The starting design is a 77-residue helical minibinder set against an ATP-binding cassette domain-containing protein from Mycoplasma.

Target sequence: MLEFKDVALSYENKEVLSNLNLNFHTGEIVGLIGRSGQGKSTILKSIFDLDIVLKGEIIYNGQVVNKLPKKGLKHYKSIISFIDAETLSLSNYDAYKNILFNFNNYTNCLNALFHHLTVAQLNQLWDLFTKFELQDYALTPLNMLSSGQKQRFNFIAGVFNRSEILLCDEVTSNLDMNNSHKIFAHLEELKEQKLIITAIHDIDLAMQYCDRLVAIKGGEIVNIIQKQDYKKELLALYFDE

Starting binder: MSLAEEAIAAVRALLGPGHPARPGLSVYIRRLERDGADEALRRVARIFRETGDPDEAQRRVFILIQDLVDEARRRRA

Predicted structure:
């Protein structure tokens, strides 16, 4: 369980979110909703980048993580996978090499040094490429990929890593409907083993795939809606037109 | 015809004109040529001539990359 207790967050050295009281559990997909600029990404970033926490406590499995010593903080960050537009960033390298550089679950230090996957790991990665129809682009430089292809490779890199917490920001913004459903269907497969939080900009995806929604307005949580209570006309208030 | 040219020709024959995997595979094959990896070039050519399925041929090339690293490590140990 991940919990926010009276949390306030900064953006560019200013308090932009306050009075955050939230909890998240393994076994659910939680969607963050709100119009652009209301703080969805800042809430996601606060889970990984604890320096932006101005007040309150973030608690993971009973441990206050924003007050951990250096060693404990390193372990905490190692169990988080944060998927965003910058997950893969080595623009002149191909997508496969970017994924190997980003990978966190090498069998030993020598394999990590040489970026060597086991046969089982190679087959798992190949299955992900095939699932997202990217097998033909694995050796294509990152700077030659379409934005939608890069988004899908970013997602693959994030889910290929070992994690307990999976944070998703801008994972479907450049994708058509079919590929967006593939992303969220894969998140549904993972939710029984992972704590999943995603910012969502599409109301139909939110209603279909999220088990509950957290609405953000004016720097505060203004509503928490369970799936049995979803009403599209009411939820539309939290999405851009 | 060089070993690299034979491997590229095999890739082109299986994948066909305009196939999106061809540029990346060509870069990889030229790297093998630069490094003098003659047996690797023969294996790439063989994979693409004999596999018959474009996706499976590509998968086998990914495995080939790791096999070369494994063999070099075993020889140094």

The binder's fourth helix supplies most of the interface. Its F62 nestles among target Y96, W126, A138 and L139, while Q58, R59, Q66, D70 and R73 add hydrogen bonds. Binder residues H19, P20 and A21, leading into helix 2, rest against the target loop around D136.

Every structure here, like every gain, loss or tie, is computed rather than measured. Each round edits the parent, meaning the best binder so far.

Round 1 tries Q66Y, which is predicted to bind on par with the parent. The tyrosine gives up glutamine's hydrogen bond to target Y96 but keeps the one to the L117 backbone and lies against H116, L117 and L122. Added packing may offset the lost bond. The parent keeps Q66.

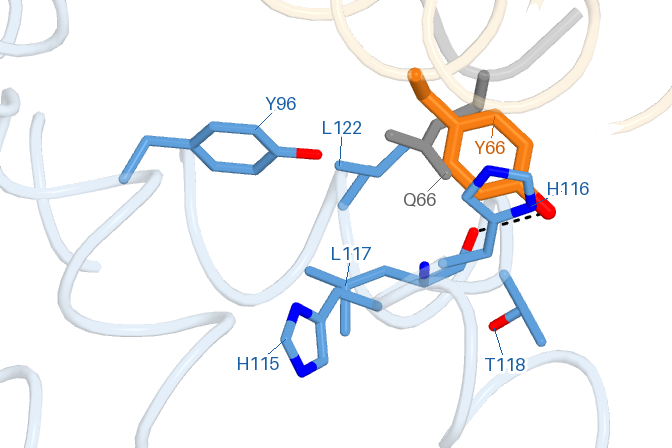
Q66Y near target Y96, H116, L117 and L122, with the old side chain gray, the new one orange and target residues blue. Dashes in these pictures mark polar contacts in a single prediction; the text follows the consensus of the predictions, so the two can differ.

In round 2, A21N+G24A+R59E leaves the predicted hold far looser, with no reliable pose. In the parent, A21 and G24 sit by target D136 and L139, while R59 hydrogen-bonds to target N123 and leans on W126. Crowding at the loop or the reversed charge could each be responsible.

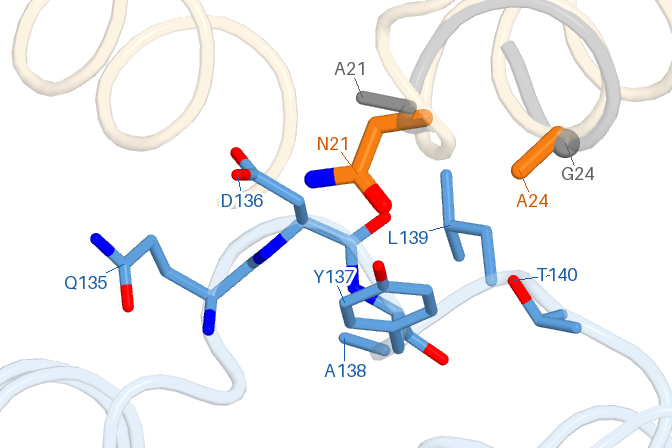
A21N and G24A laid onto the parent's pose, beside target D136, Y137 and L139.

With D55L in round 3, modelled engagement of the target intensifies. The aspartate on helix 4 holds a negative charge close to target D136, whereas leucine is neutral and packs against target Q135. Relief from repulsion is a plausible cause, and binder F62 and I63 also gain contact with target L122, though binder D70 loses its hydrogen bond. This variant becomes the parent.

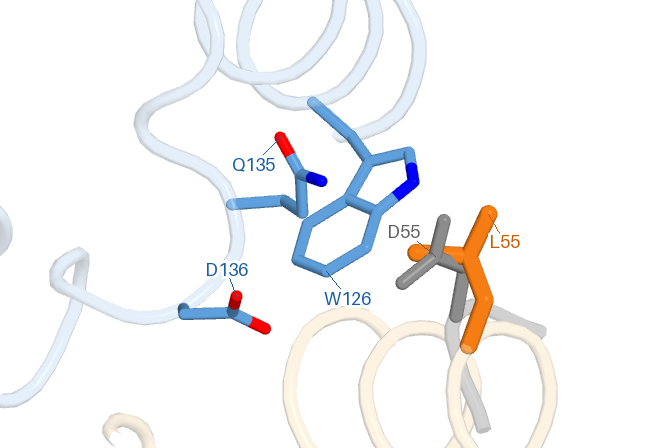
D55L with target W126, Q135 and D136.

Carrying V61A+D67V+R73E in round 4, the binder is predicted to be severely impaired and finds no settled placement. The parent's contacts say little about why: on helix 4, V61 and D67 make no lasting contact, and R73 only grazes target F114.

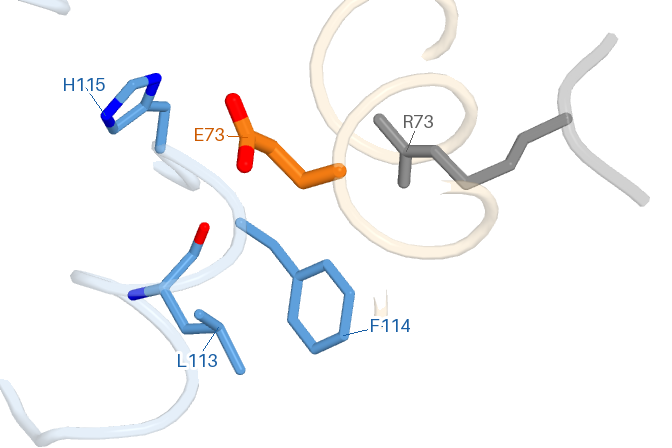
R73E overlaid on the parent's pose, near target L113, F114 and H115.

Round 5 brings R31S+R59E+I65V, which is expected to make binding far inferior. No dependable pose emerges. The edits remove the helix 2 arginine that hydrogen-bonds to the backbone of target N92, reverse the charge beside target N123 and W126, and shorten a side chain resting on target Y96. Their effects cannot be separated.

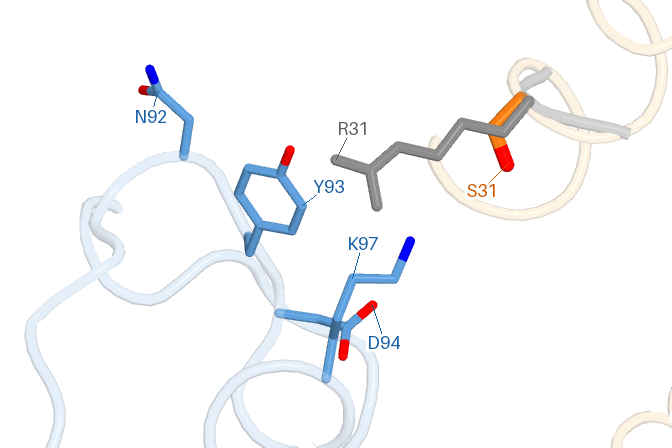
R31S placed on the parent's pose, near target N92, D94 and K97.

In round 6, R59E+Q66D+R73F loosens the computed grip sharply, leaving the pose uncertain. Aspartate may be too short to reach the backbone of target L117 as Q66 does. R59E also appears in rounds 2 and 5, which makes it a suspect, though always in company.

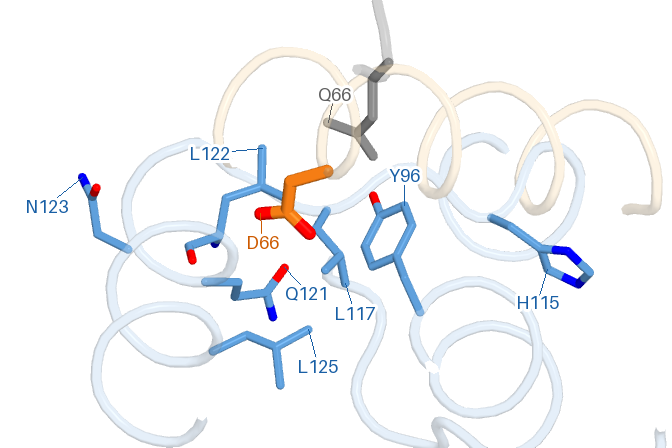
Q66D laid onto the parent's pose, among target Y96, L117 and L122.

With G24K+R59P+I65Y in round 7, predicted engagement wanes steeply, and no clear docking remains. Proline removes the arginine's contacts with target N123 and W126 and tends to break helices. The other edits add bulk near target L139 and Y96, where room may be limited.

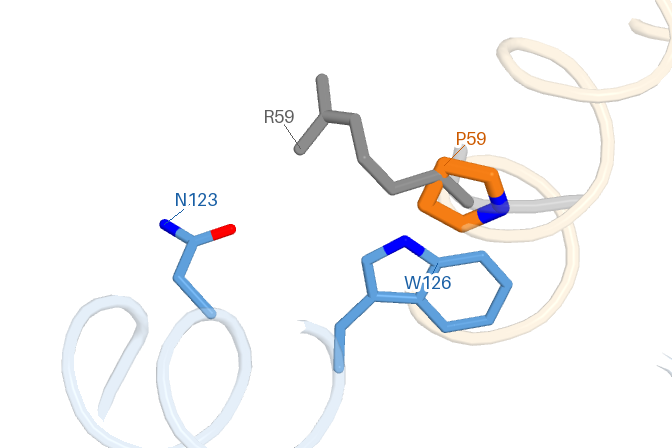
R59P overlaid on the parent's pose, with target N123 and W126.

Carrying H19D in round 8, the binder is greatly impaired in modelled binding and has no trustworthy pose. The parent's loop histidine only brushes target D136, but an aspartate here would put like charges side by side. Repulsion is the likely explanation.

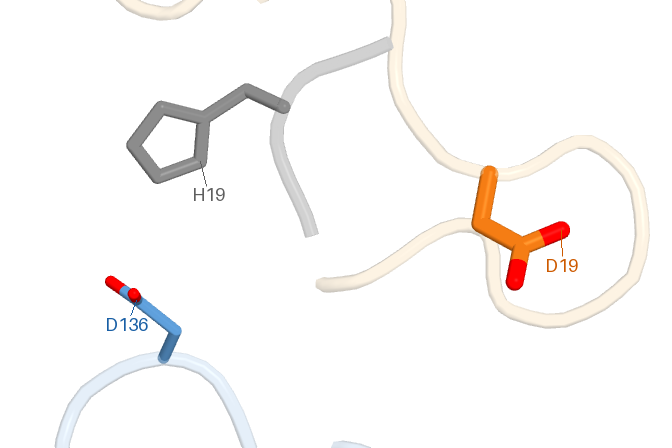
H19D placed on the parent's pose, beside target D136.

Round 9 tests Q58E+F62L+I65N, predicted to be far inferior to the parent, with no firm placement. Q58 hydrogen-bonds to target D136, which glutamate would probably repel. F62 fills a hydrophobic pocket of target Y96, L122, L125, W126 and F129, with I65 also against Y96, so smaller or more polar replacements may cover it poorly.

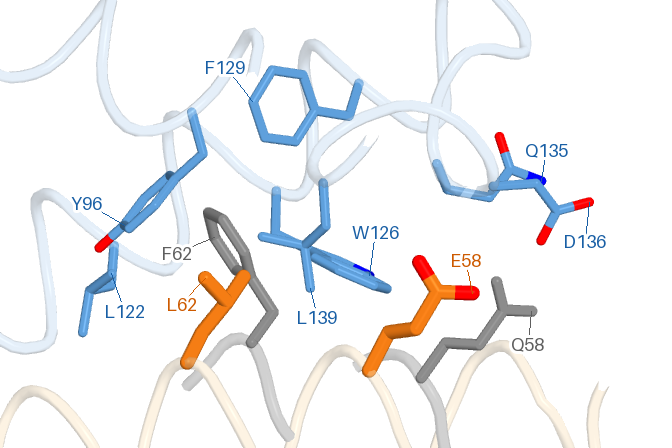
F62L and Q58E with target Y96, L122, W126, F129 and D136.

In round 10, D67V+L68A+R73E leaves the predicted hold far tighter, and all three edits pass into the parent. The pose shifts: E73 hydrogen-bonds to target H116, V67 skims target V119 and L122, and binder Y28 gains a hydrogen bond to target D94. Binder R31 and I65 let go of target N92 and Y96.

Round 4 differs only in having V61A instead of L68A, and neither position steadily touches the target in the old parent. Packing within the binder may therefore decide how helix 4 is presented, though the comparison cannot say whether keeping V61 or trimming L68 matters more.

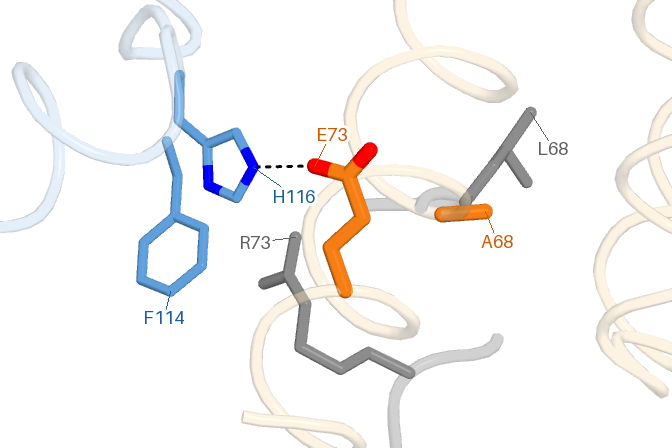
R73E and L68A with target F114 and H116, the old binder laid onto the new pose.

With R42L+L55D+R59E in round 11, computed engagement falls away sharply, and the pose is unresolved. R42, on helix 3, has no stable target contact. L55D undoes the gain of round 3, and R59E adds another acid nearby, probably a poor match for a surface bearing target D127 and D136.

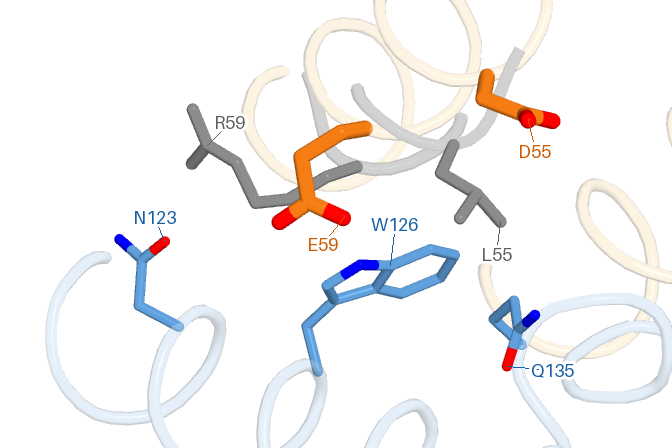
R59E and L55D laid onto the parent's pose, with target N123, W126 and Q135.

Carrying Q66M in round 12, the binder is improved in predicted binding. In the shifted pose, glutamine lies against target Y96 and L122 without a hydrogen bond. Methionine keeps those neighbors and also reaches target L139, so a flexible, nonpolar chain seems to suit the site better. M66 joins the parent.

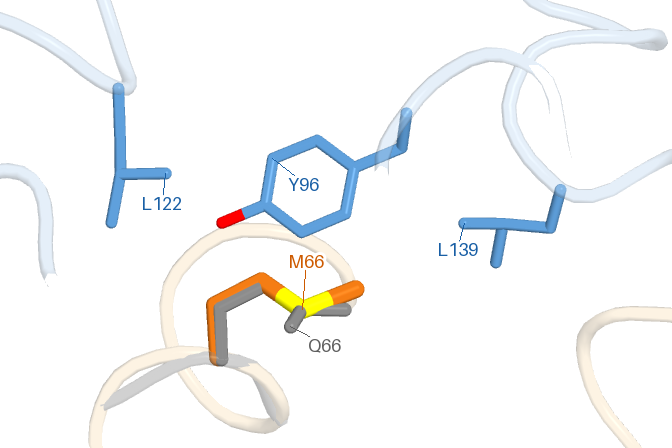
Q66M among target Y96, L122 and L139.

Round 13 makes R74K, which is expected to bind about as well as the parent. Near the end of helix 4, arginine touches target L110, F114 and H116 and hydrogen-bonds to N111 and H116. Lysine retains only packing with H116, suggesting that the rest adds little. The parent keeps R74.

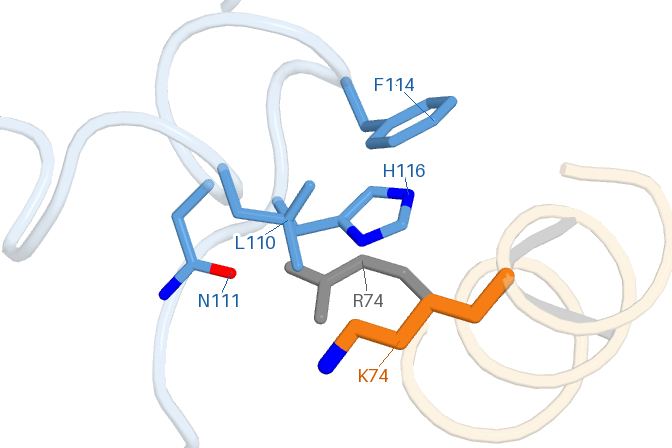
R74K with target L110, N111, F114 and H116.

In round 14, Q58M leaves the modelled hold much looser. Methionine still rests on target W126 but cannot donate glutamine's hydrogen bond to target D136, and binder I63 loses touch with target V119. The same swap that helps at position 66 hurts here, probably because this glutamine has a polar partner.

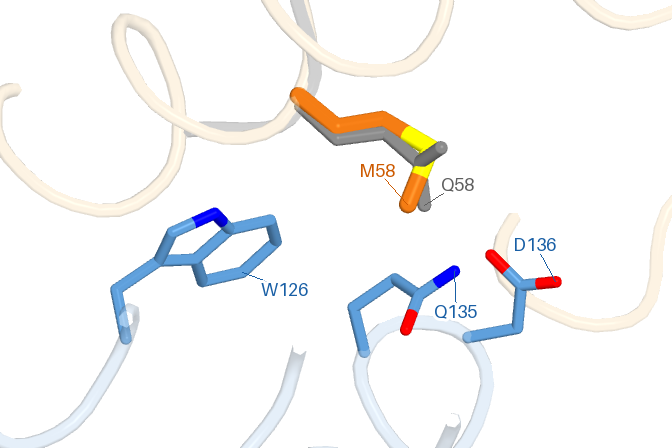
Q58M beside target W126, Q135 and D136.

With A21R in round 15, predicted engagement weakens greatly. Alanine sits close enough to target D136 for their backbones to hydrogen-bond. Arginine loses that bond and merely grazes target T140 and M144, while binder P20 also comes off D136. Binder H19 gains a hydrogen bond there, but the snug fit appears to need a small residue.

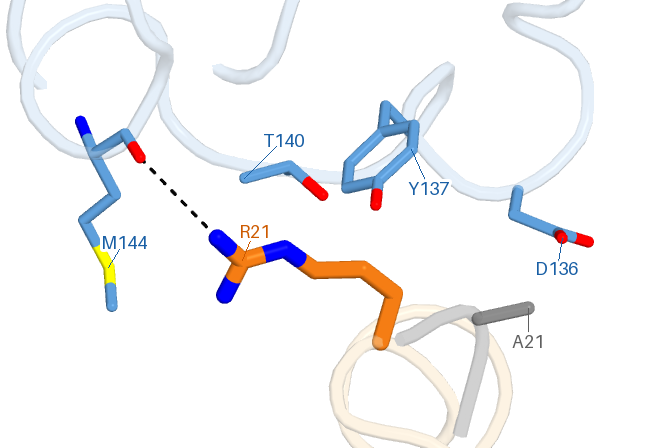
A21R with target D136, Y137, T140 and M144.

Carrying R74T in round 16, the binder is essentially unchanged in computed binding, and the parent stands. Threonine hardly reaches target H116, and binder D70 loses its hydrogen bond to that residue. This edge of the interface seems forgiving.

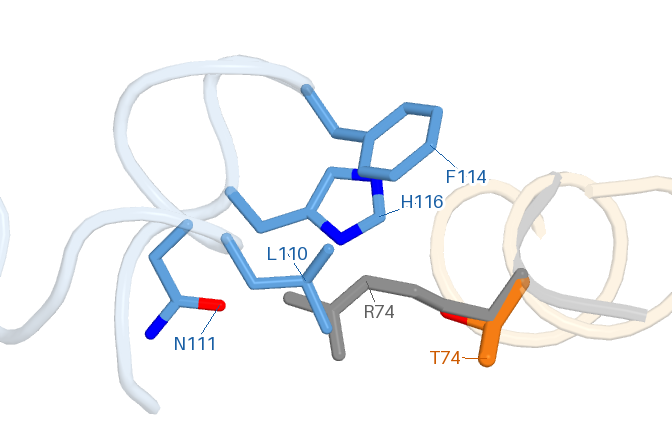
R74T near target L110, N111, F114 and H116.

Round 17 tries R74I, predicted to be level with the parent, which again stays. Isoleucine lies against target F114 and H116 without the arginine's hydrogen bonds, further evidence that those bonds are dispensable.

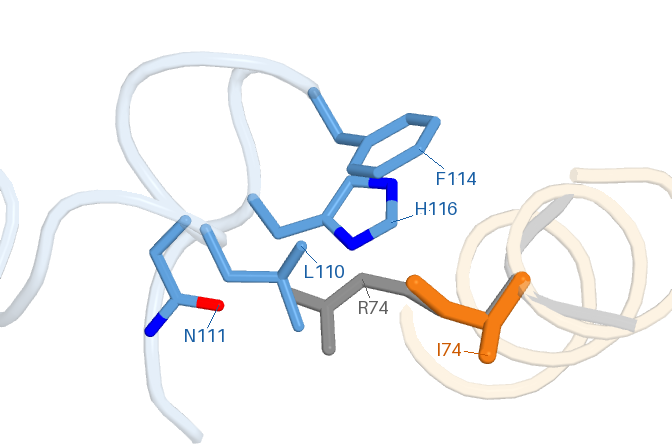
R74I alongside target L110, N111, F114 and H116.

In round 18, H19R leaves the predicted grip far looser. Histidine packs against target D136, and arginine forms a salt bridge with it, so the contacts do not explain the loss. Ordering and desolvating a long, charged side chain may cost more than the bridge returns.

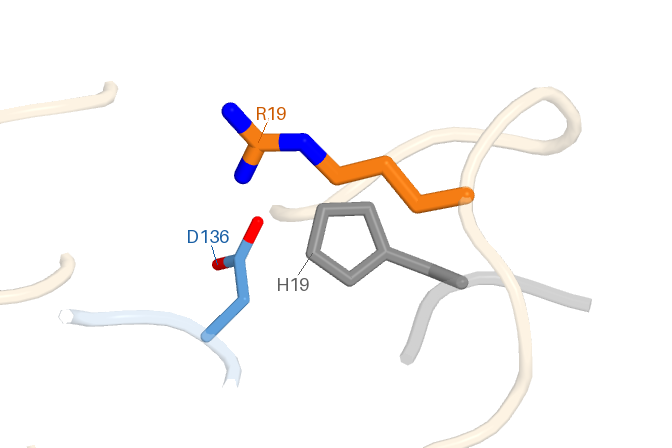
H19R next to target D136.

The best design of the series is the round 12 variant, D55L+Q66M+D67V+L68A+R73E, predicted to bind far better than the start.

Its sequence: MSLAEEAIAAVRALLGPGHPARPGLSVYIRRLERDGADEALRRVARIFRETGDPLEAQRRVFILIMVAVDEAERRRA

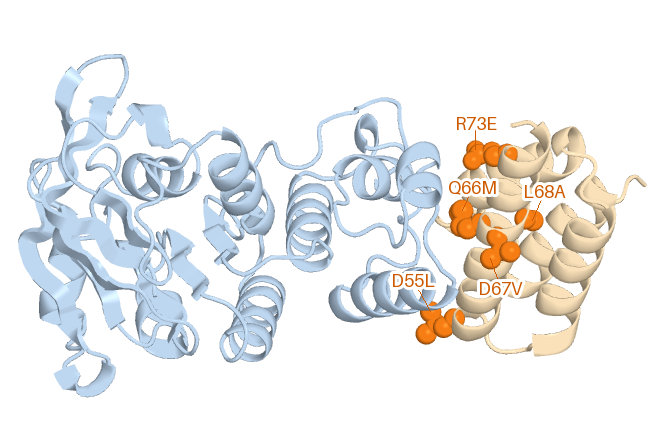
The whole final complex, with the target pale blue, the binder pale orange and side chains that differ from the start as orange spheres.

Against this target, the predictions favor a nonpolar center on helix 4, with binder F62, I63 and M66 covering the patch around target Y96, L122 and W126. Beside it they favor a hydrogen-bonding glutamine at 58 for target D136 and a neutral leucine at 55. R59, which bonds to target N123 and forms a salt bridge with D127 in the final model, looks worth keeping, although it and F62 are only ever changed alongside other residues.

Facing the target's D136 loop, the predictions prefer histidine at binder position 19 and a small alanine at 21. Along helix 4 they favor V67, A68 and E73 as a set, with V61 retained, while position 74 accepts charged, polar or nonpolar side chains. What they disfavor is acidic residues near target D136, arginine at 19 or 21, and trading the hydrogen bond at 58 for packing alone.